The target is UPF0102 protein BKD30_06835, from Actinomycetes.

Target sequence: MRPKDLLGRAGEDFAAQYVSGLGWQLLDRNWRCPAGELDLVALDPAGADGPVVVAVEVKTRRSLDFGHPWEAIDAAKLARLHALVRLWAREHATSGPFRVDALAVVGATAGGMRCEHLRAVA

Starting binder: MKLKIESKQVSKTKKWVIVELHFDNGSTIANMIPLKYDEKRKKWPPPEQREEIKKEAIEFVKEVEKKNPEVNIDKKKLVEKIEKILKE

A model of the two together, with the target as the first chain:
């Protein structure tokens, strides 16, 4: 197994722990369909307008560019992720509202793992 | 920007100190530091890890400040908040 594959799995495991630490309910991981895939699906019980089903896009990186928004994320991919969470919801008899978040994760140092979480990127 | 520090037990075998920086644009930058369990004291963390956690948190904040010069985090308050949480 290549080092970047191990880091990707660790990053997704960390992301699941992070959202659970926020008090979100993890609904699904690594969901795939013919149209694409979702890294995490979780329920944020305290969204601005009540409970929100959130697709969390997870990227594992060597370092974070802290304080910078994800405005450079491909708009086509963001639209696809939003469409995918609606497809996920239909298959799981779940209703919205829906949100897409981004989570950049840096591999663990001696003391822990670091992340940058952007809410409502789509 | 707001600094938030908490400890969370996320499972029976995992507990974290979480240092969070909440920015006005809605983003959060976080460092999650895993706590070791002290078998002899039946508590989290062992005494020797307390200085390690403070050092890691300071290093994290300094890295954020390097890349974001407008950010200035009070390290004395950071350490005080961590010490409070670790007493629990």
């Amino acid at each position: 197994m290549r080092p970047k594959d191990l880091l990707g799995r660790a990053g997704e495991d960390f992301a699941a722990q992070y959202v659970s630490g926020l008090g979100w309910q993890l609904l699904d991981r690594n969901w795939r369909c013919p149209a694409g895939e979702l890294d995490l699906v979780a329920l944020d019980p305290a969204g601005a307008d009540g409970p929100v089903v959130v697709a969390v896009e997870v990227k594992t990186r060597r370092s974070l560019d802290f304080g910078h928004p994800w405005e450079a994320i491909d708009a086509a991919k963001l639209a696809r992720l939003h469409a995918l969470v609606r497809l996920w919801a239909r298959e799981h008899a779940t209703s919205g509202p829906f949100r897409v978040d981004a989570l950049a994760v840096v591999g663990a140092t001696a003391g822990g793992m670091r992340c940058e979480h952007l809410r409502a990127v789509a | 920007m707001k600094l938030k520090i908490e400890s969370k037990q996320v499972s029976k075998t995992k507990k974290w100190v979480i240092v969070e920086l909440h920015f006005d644009n809605g983003s959060t930058i976080a460092n999650m530091i895993p706590l070791k369990y002290d078998e002899k004291r039946k508590k989290w963390p062992p005494p020797e890890q307390r200085e390690e956690i403070k050092k890691e948190a300071i290093e994290f904040v300094k890295e954020v400040e390097k890349k974001n010069p407008e950010v200035n985090i009070d390290k004395k308050k950071l350490v005080e908040k961590i010490e409070k949480i670790l007493k629990e």

All structures and outcomes here are computed predictions, and binding has not been measured.

Q: Binder Lys67 hydrogen-bonds to the backbone of target Leu64. What does valine in place of Lys67 do?

A: The predicted effect is about neutral. Valine rests against target Phe66 and His68, perhaps offsetting the lost bond. The starting binder remains the reference, the best design so far, on which each new design is built and judged.

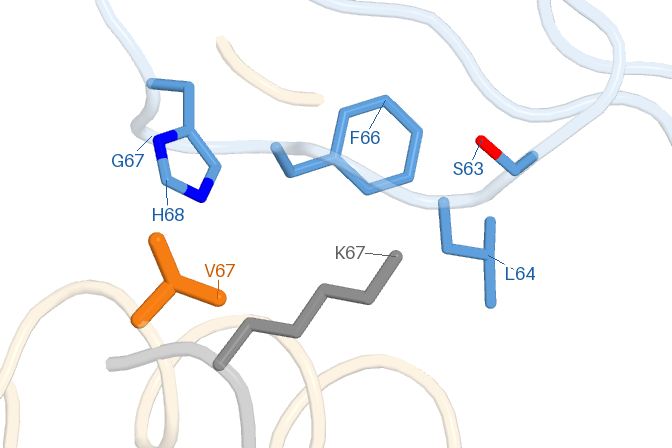
Valine in place of Lys67 (old side chain gray, new orange), with target Leu64, Phe66 and His68 in blue. The close-ups each come from a single predicted structure, whose polar contacts are dashed; a bond that most other predictions lack is treated as absent in the text.

Q: Binder Met32 touches target Phe14 and Tyr18 and pairs backbones with Met113. Binder Glu56 touches target Gly111 and salt-bridges Arg114. What about leucine in place of Met32 and serine in place of Glu56?

A: The modelled interface deteriorates, with no reliable placement of the binder. Altered packing or lost charge could be responsible.

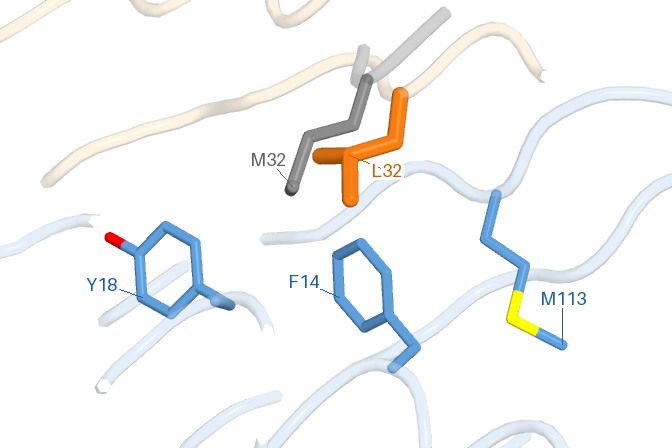
Leucine in place of Met32, with target Phe14, Tyr18 and Met113.

Q: Binder Glu56 and Glu63 both salt-bridge target Arg114. What follows from arginine in place of each?

A: This is expected to hurt. The binding geometry becomes uncertain, plausibly because the binder's helix now repels target Arg114.

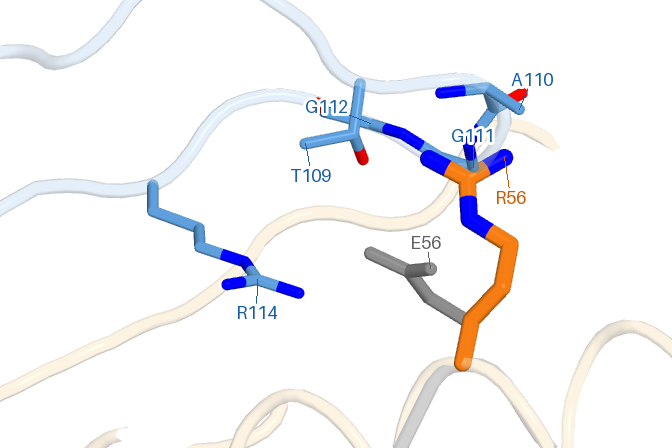
Arginine in place of Glu56, overlaid on the reference pose, with target Gly111 and Arg114.

Q: Binder Phe60 lies against target Arg114, the salt-bridge partner of binder Glu63. How do alanine in place of Phe60 and leucine in place of Glu63 fare?

A: The predicted effect is negative, and no dependable pose emerges. Losing the ring, the charge or both may matter.

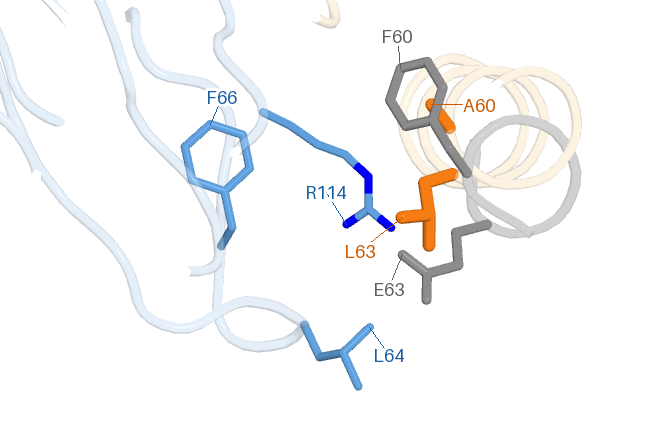
Alanine in place of Phe60 and leucine in place of Glu63, with target Phe66 and Arg114.

Q: Ser27, on the binder's third strand, touches target Leu118. What does arginine in place of Ser27 do?

A: The modelled interface improves greatly, making this the reference. Arginine keeps that contact and salt-bridges target Glu116, so its reach and charge probably explain the gain. Elsewhere, binder Phe60 meets target Phe66, and binder Lys67 trades its backbone bond for a salt bridge with target Asp65.

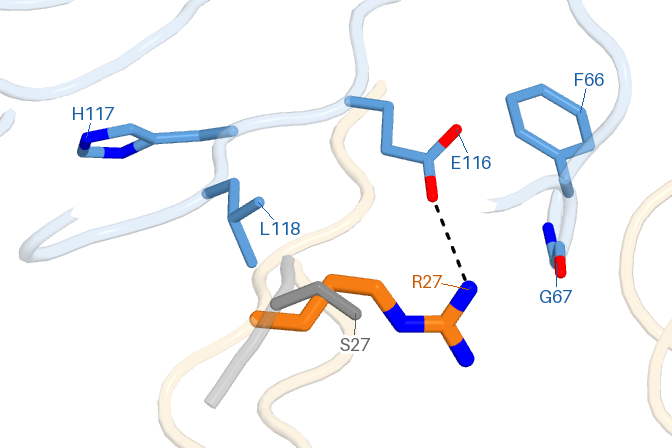
Arginine in place of Ser27, with target Glu116 and Leu118.

Q: Binder Arg27 now contacts target Glu116 and Leu118. What about methionine in place of Arg27?

A: The change is expected to hurt. Methionine touches target Gly67 and Glu116 but cannot form the salt bridge, suggesting that length alone is insufficient.

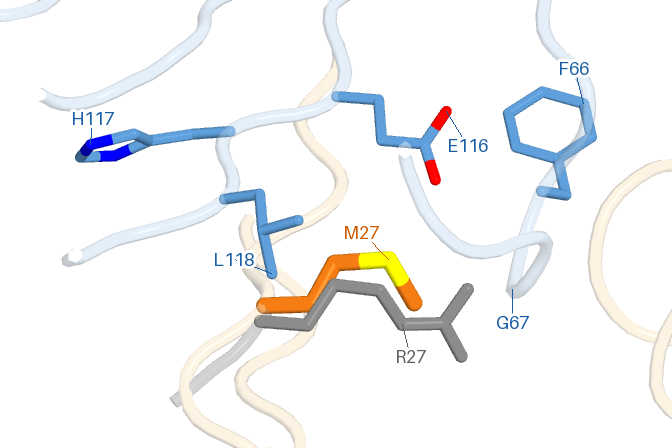
Methionine in place of Arg27, with target Gly67, Glu116 and Leu118.

Q: Binder Gln9 has no consistent target contact, while binder Phe60 touches target Phe66 and Arg114. What happens with proline in place of Gln9 and tyrosine in place of Phe60?

A: The modelled interface deteriorates sharply, leaving the pose unresolved. Proline might disturb the binder's first strand, or tyrosine might fit poorly; this design cannot separate them.

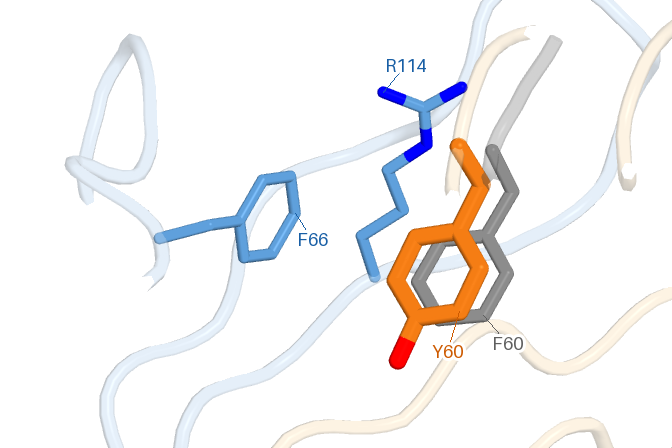
Tyrosine in place of Phe60, with target Phe66 and Arg114.

Q: In the reference, binder Glu63 only grazes target Phe66 and Arg114. How does asparagine in place of Glu63 fare?

A: Its predicted effect is negative. Asparagine just brushes target Phe66, and binder Lys8, Asn31 and Lys67 lose contacts. An acid near target Arg114 may be useful even without close contact.

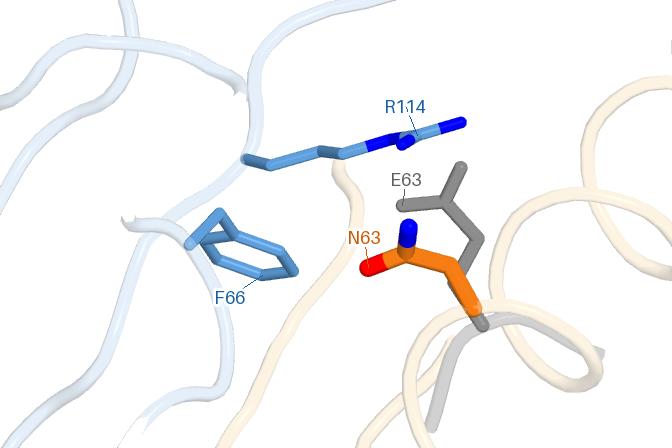
Asparagine in place of Glu63, with target Phe66 and Arg114.

Q: Binder Phe60 sits against target Phe66 and Arg114. What does tyrosine in place of Phe60 do alone?

A: It is expected to hurt badly, and the binder has no trustworthy placement. The added hydroxyl may be crowded or buried without a partner. Tyrosine could therefore account for the earlier loss alongside proline.

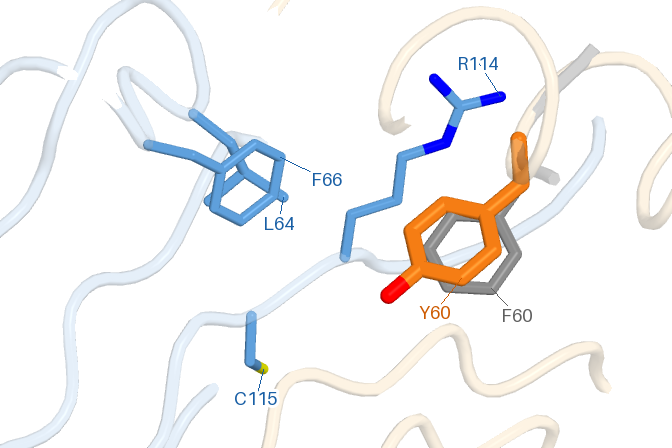
Tyrosine in place of Phe60, with target Leu64, Phe66, Arg114 and Cys115.

Q: Binder Glu63 lightly touches target Phe66 and Arg114. What about lysine in place of Glu63?

A: The predicted effect is strongly negative, with no settled pose. Repulsion from target Arg114 would explain why reversing the charge costs more than removing it.

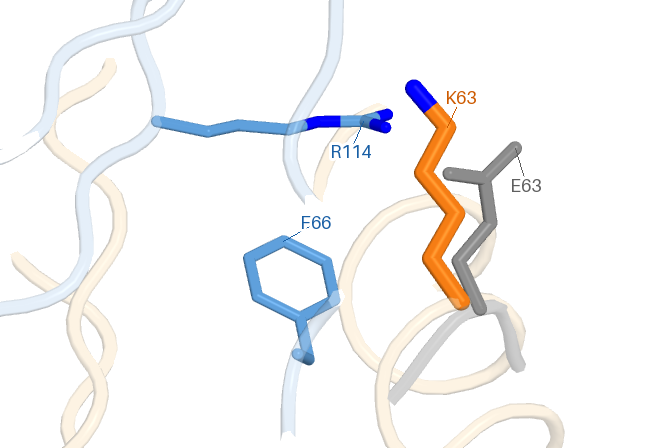
Lysine in place of Glu63, overlaid on the reference pose, with target Phe66 and Arg114.

Q: Binder Thr28 pairs backbones with target His117. What follows from tyrosine in place of Thr28?

A: The modelled interface deteriorates severely, and contacts cannot be assigned reliably. The bulky ring may obstruct strand pairing.

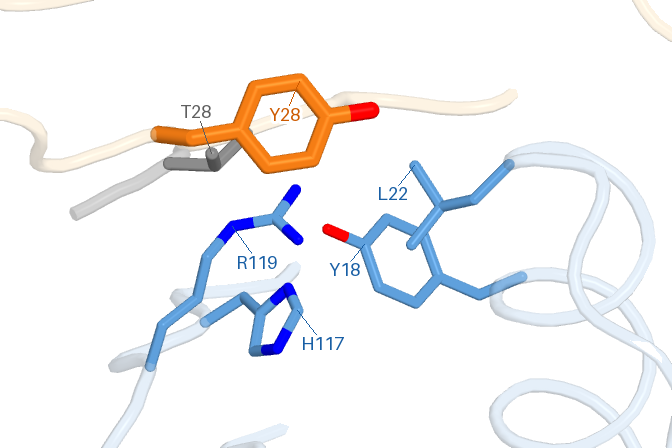
Tyrosine in place of Thr28, overlaid on the reference pose, with target Tyr18, Leu22 and His117.

Q: Glu6, on the binder's first strand, skims target Gly21. What does lysine in place of Glu6 do?

A: It is expected to help, and it joins the reference. Lysine hydrogen-bonds to the backbone of target Gly21, probably because its amine can donate to a carbonyl, as glutamate cannot.

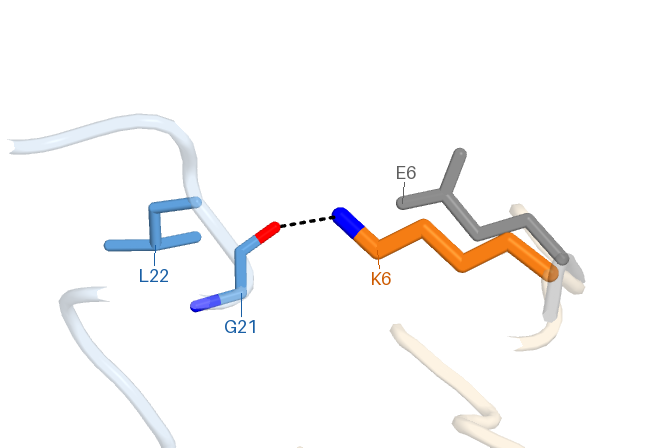
Lysine in place of Glu6, with target Gly21 and Leu22.

Q: Binder Phe60 still touches target Phe66 and Arg114. How does isoleucine in place of Phe60 fare?

A: The predicted effect is large and negative. Isoleucine keeps those partners, and binder Arg27 and Lys67 even gain contact with target His68, so the contacts do not explain the loss.

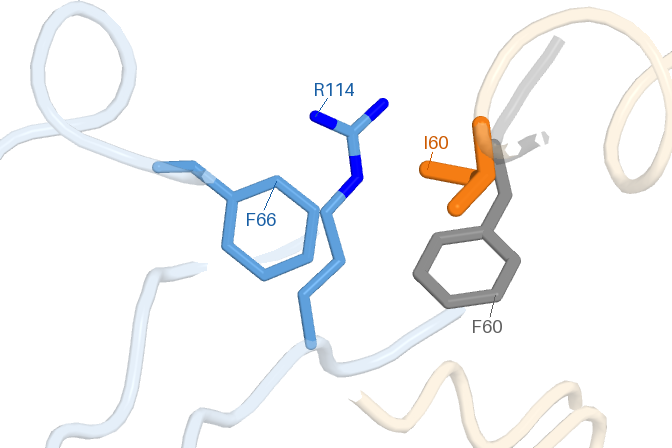
Isoleucine in place of Phe60, with target Phe66 and Arg114.

Q: Binder Lys8 touches target Gly21. Binder Asn31 touches target Arg114 and hydrogen-bonds to the Met113 backbone. What about glutamine in place of Lys8 and tyrosine in place of Asn31?

A: The modelled interface improves, and both changes enter the reference. Glutamine bonds to the backbone of target Gln17, while tyrosine spreads across target Ala108, Gly112, Met113 and Arg114. Binder Val10 and Arg27 gain contacts, although binder Glu56 loses its salt bridge. Broader packing, the new bonding or both may contribute.

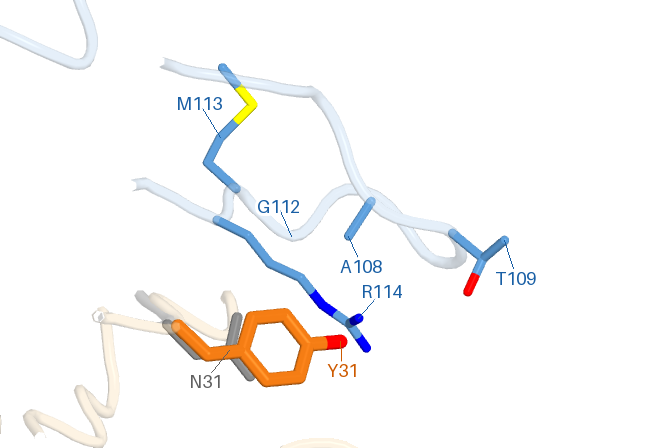
Tyrosine in place of Asn31, with target Ala108, Gly112, Met113 and Arg114.

Q: Binder Glu20 scarcely reaches target Leu22, and binder Ala30 pairs backbones with target Cys115. What happens with tryptophan in place of both Glu20 and Ala30?

A: Together they are expected to hurt greatly. No convincing pose remains, perhaps because one or both rings crowd the target's helix.

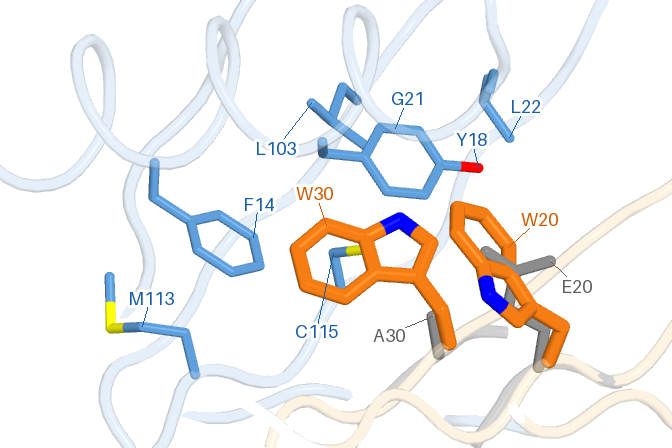
Tryptophan in place of Glu20 and Ala30, overlaid on the reference pose, with target Tyr18, Leu22 and Cys115.

Q: Binder Arg27 contacts target Glu116, Leu118 and the Phe66 backbone, while binder Met32 contacts target Phe14, Tyr18 and Met113. What about lysine in place of Arg27 and alanine in place of Met32?

A: The modelled interface holds about level, and the reference stays. Lysine keeps the salt bridge to target Glu116. Alanine retains target Phe14 and the backbone pairing but loses Tyr18, and binder Trp16 loses its hydrogen bond to target Gln17. Preserved charge and strand pairing may be enough here.

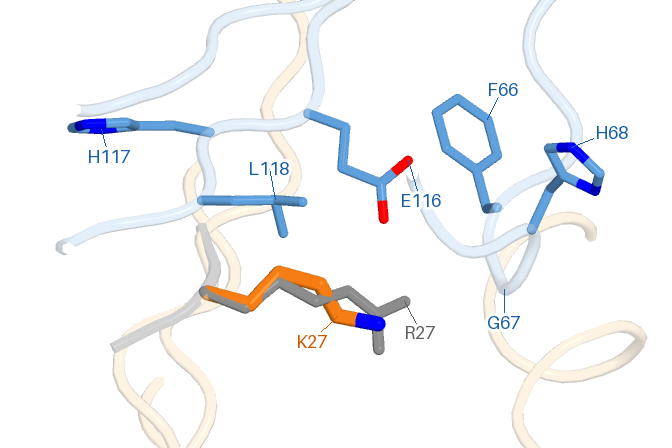
Lysine in place of Arg27, with target Phe66, Glu116 and Leu118.

Q: Binder Val10 touches target Gln17, and binder Arg27 salt-bridges target Glu116. How do serine in place of Val10 and valine in place of Arg27 fare?

A: Their predicted effect is negative. Serine hydrogen-bonds to target Gln17, and valine touches Glu116 without a salt bridge. Binder Gln8, Ala30 and Tyr31 gain contacts, while Pro34 and Phe60 lose some. The missing charge is a plausible cause, as with methionine, though neither change is isolated.

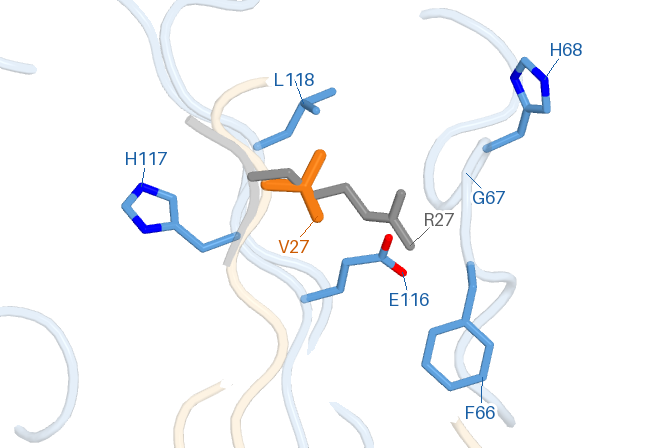
Valine in place of Arg27, with target Phe66, Glu116 and Leu118.

The best design carries lysine in place of Glu6, glutamine in place of Lys8, arginine in place of Ser27 and tyrosine in place of Asn31. Its interface is confidently modelled and improves greatly on the start.

Final binder: MKLKIKSQQVSKTKKWVIVELHFDNGRTIAYMIPLKYDEKRKKWPPPEQREEIKKEAIEFVKEVEKKNPEVNIDKKKLVEKIEKILKE

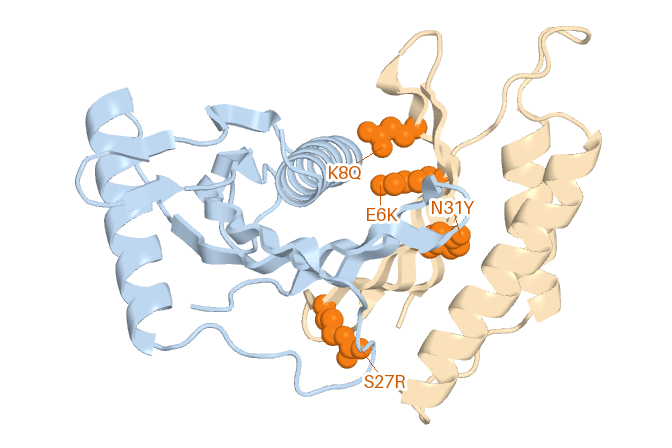
The final complex, with the target pale blue, the binder pale orange and changed side chains as orange spheres.

The predictions favor a binder strand whose positions 28, 30 and 32 pair backbones with target His117, Cys115 and Met113. Binder position 27 suits a long, positive side chain facing target Glu116. On the binder's helix, they favor Phe60 against target Phe66 and Arg114, with an acid at binder position 63. Binder Lys6 is favored beside target Gly21, and binder Gln8 and Tyr31 are favored as a pair.

In the binder, the predictions disfavor uncharged residues at 27, neutral or positive ones at 63, and even tyrosine or isoleucine at 60. They also disfavor bulky rings at 28, or at 20 and 30 together.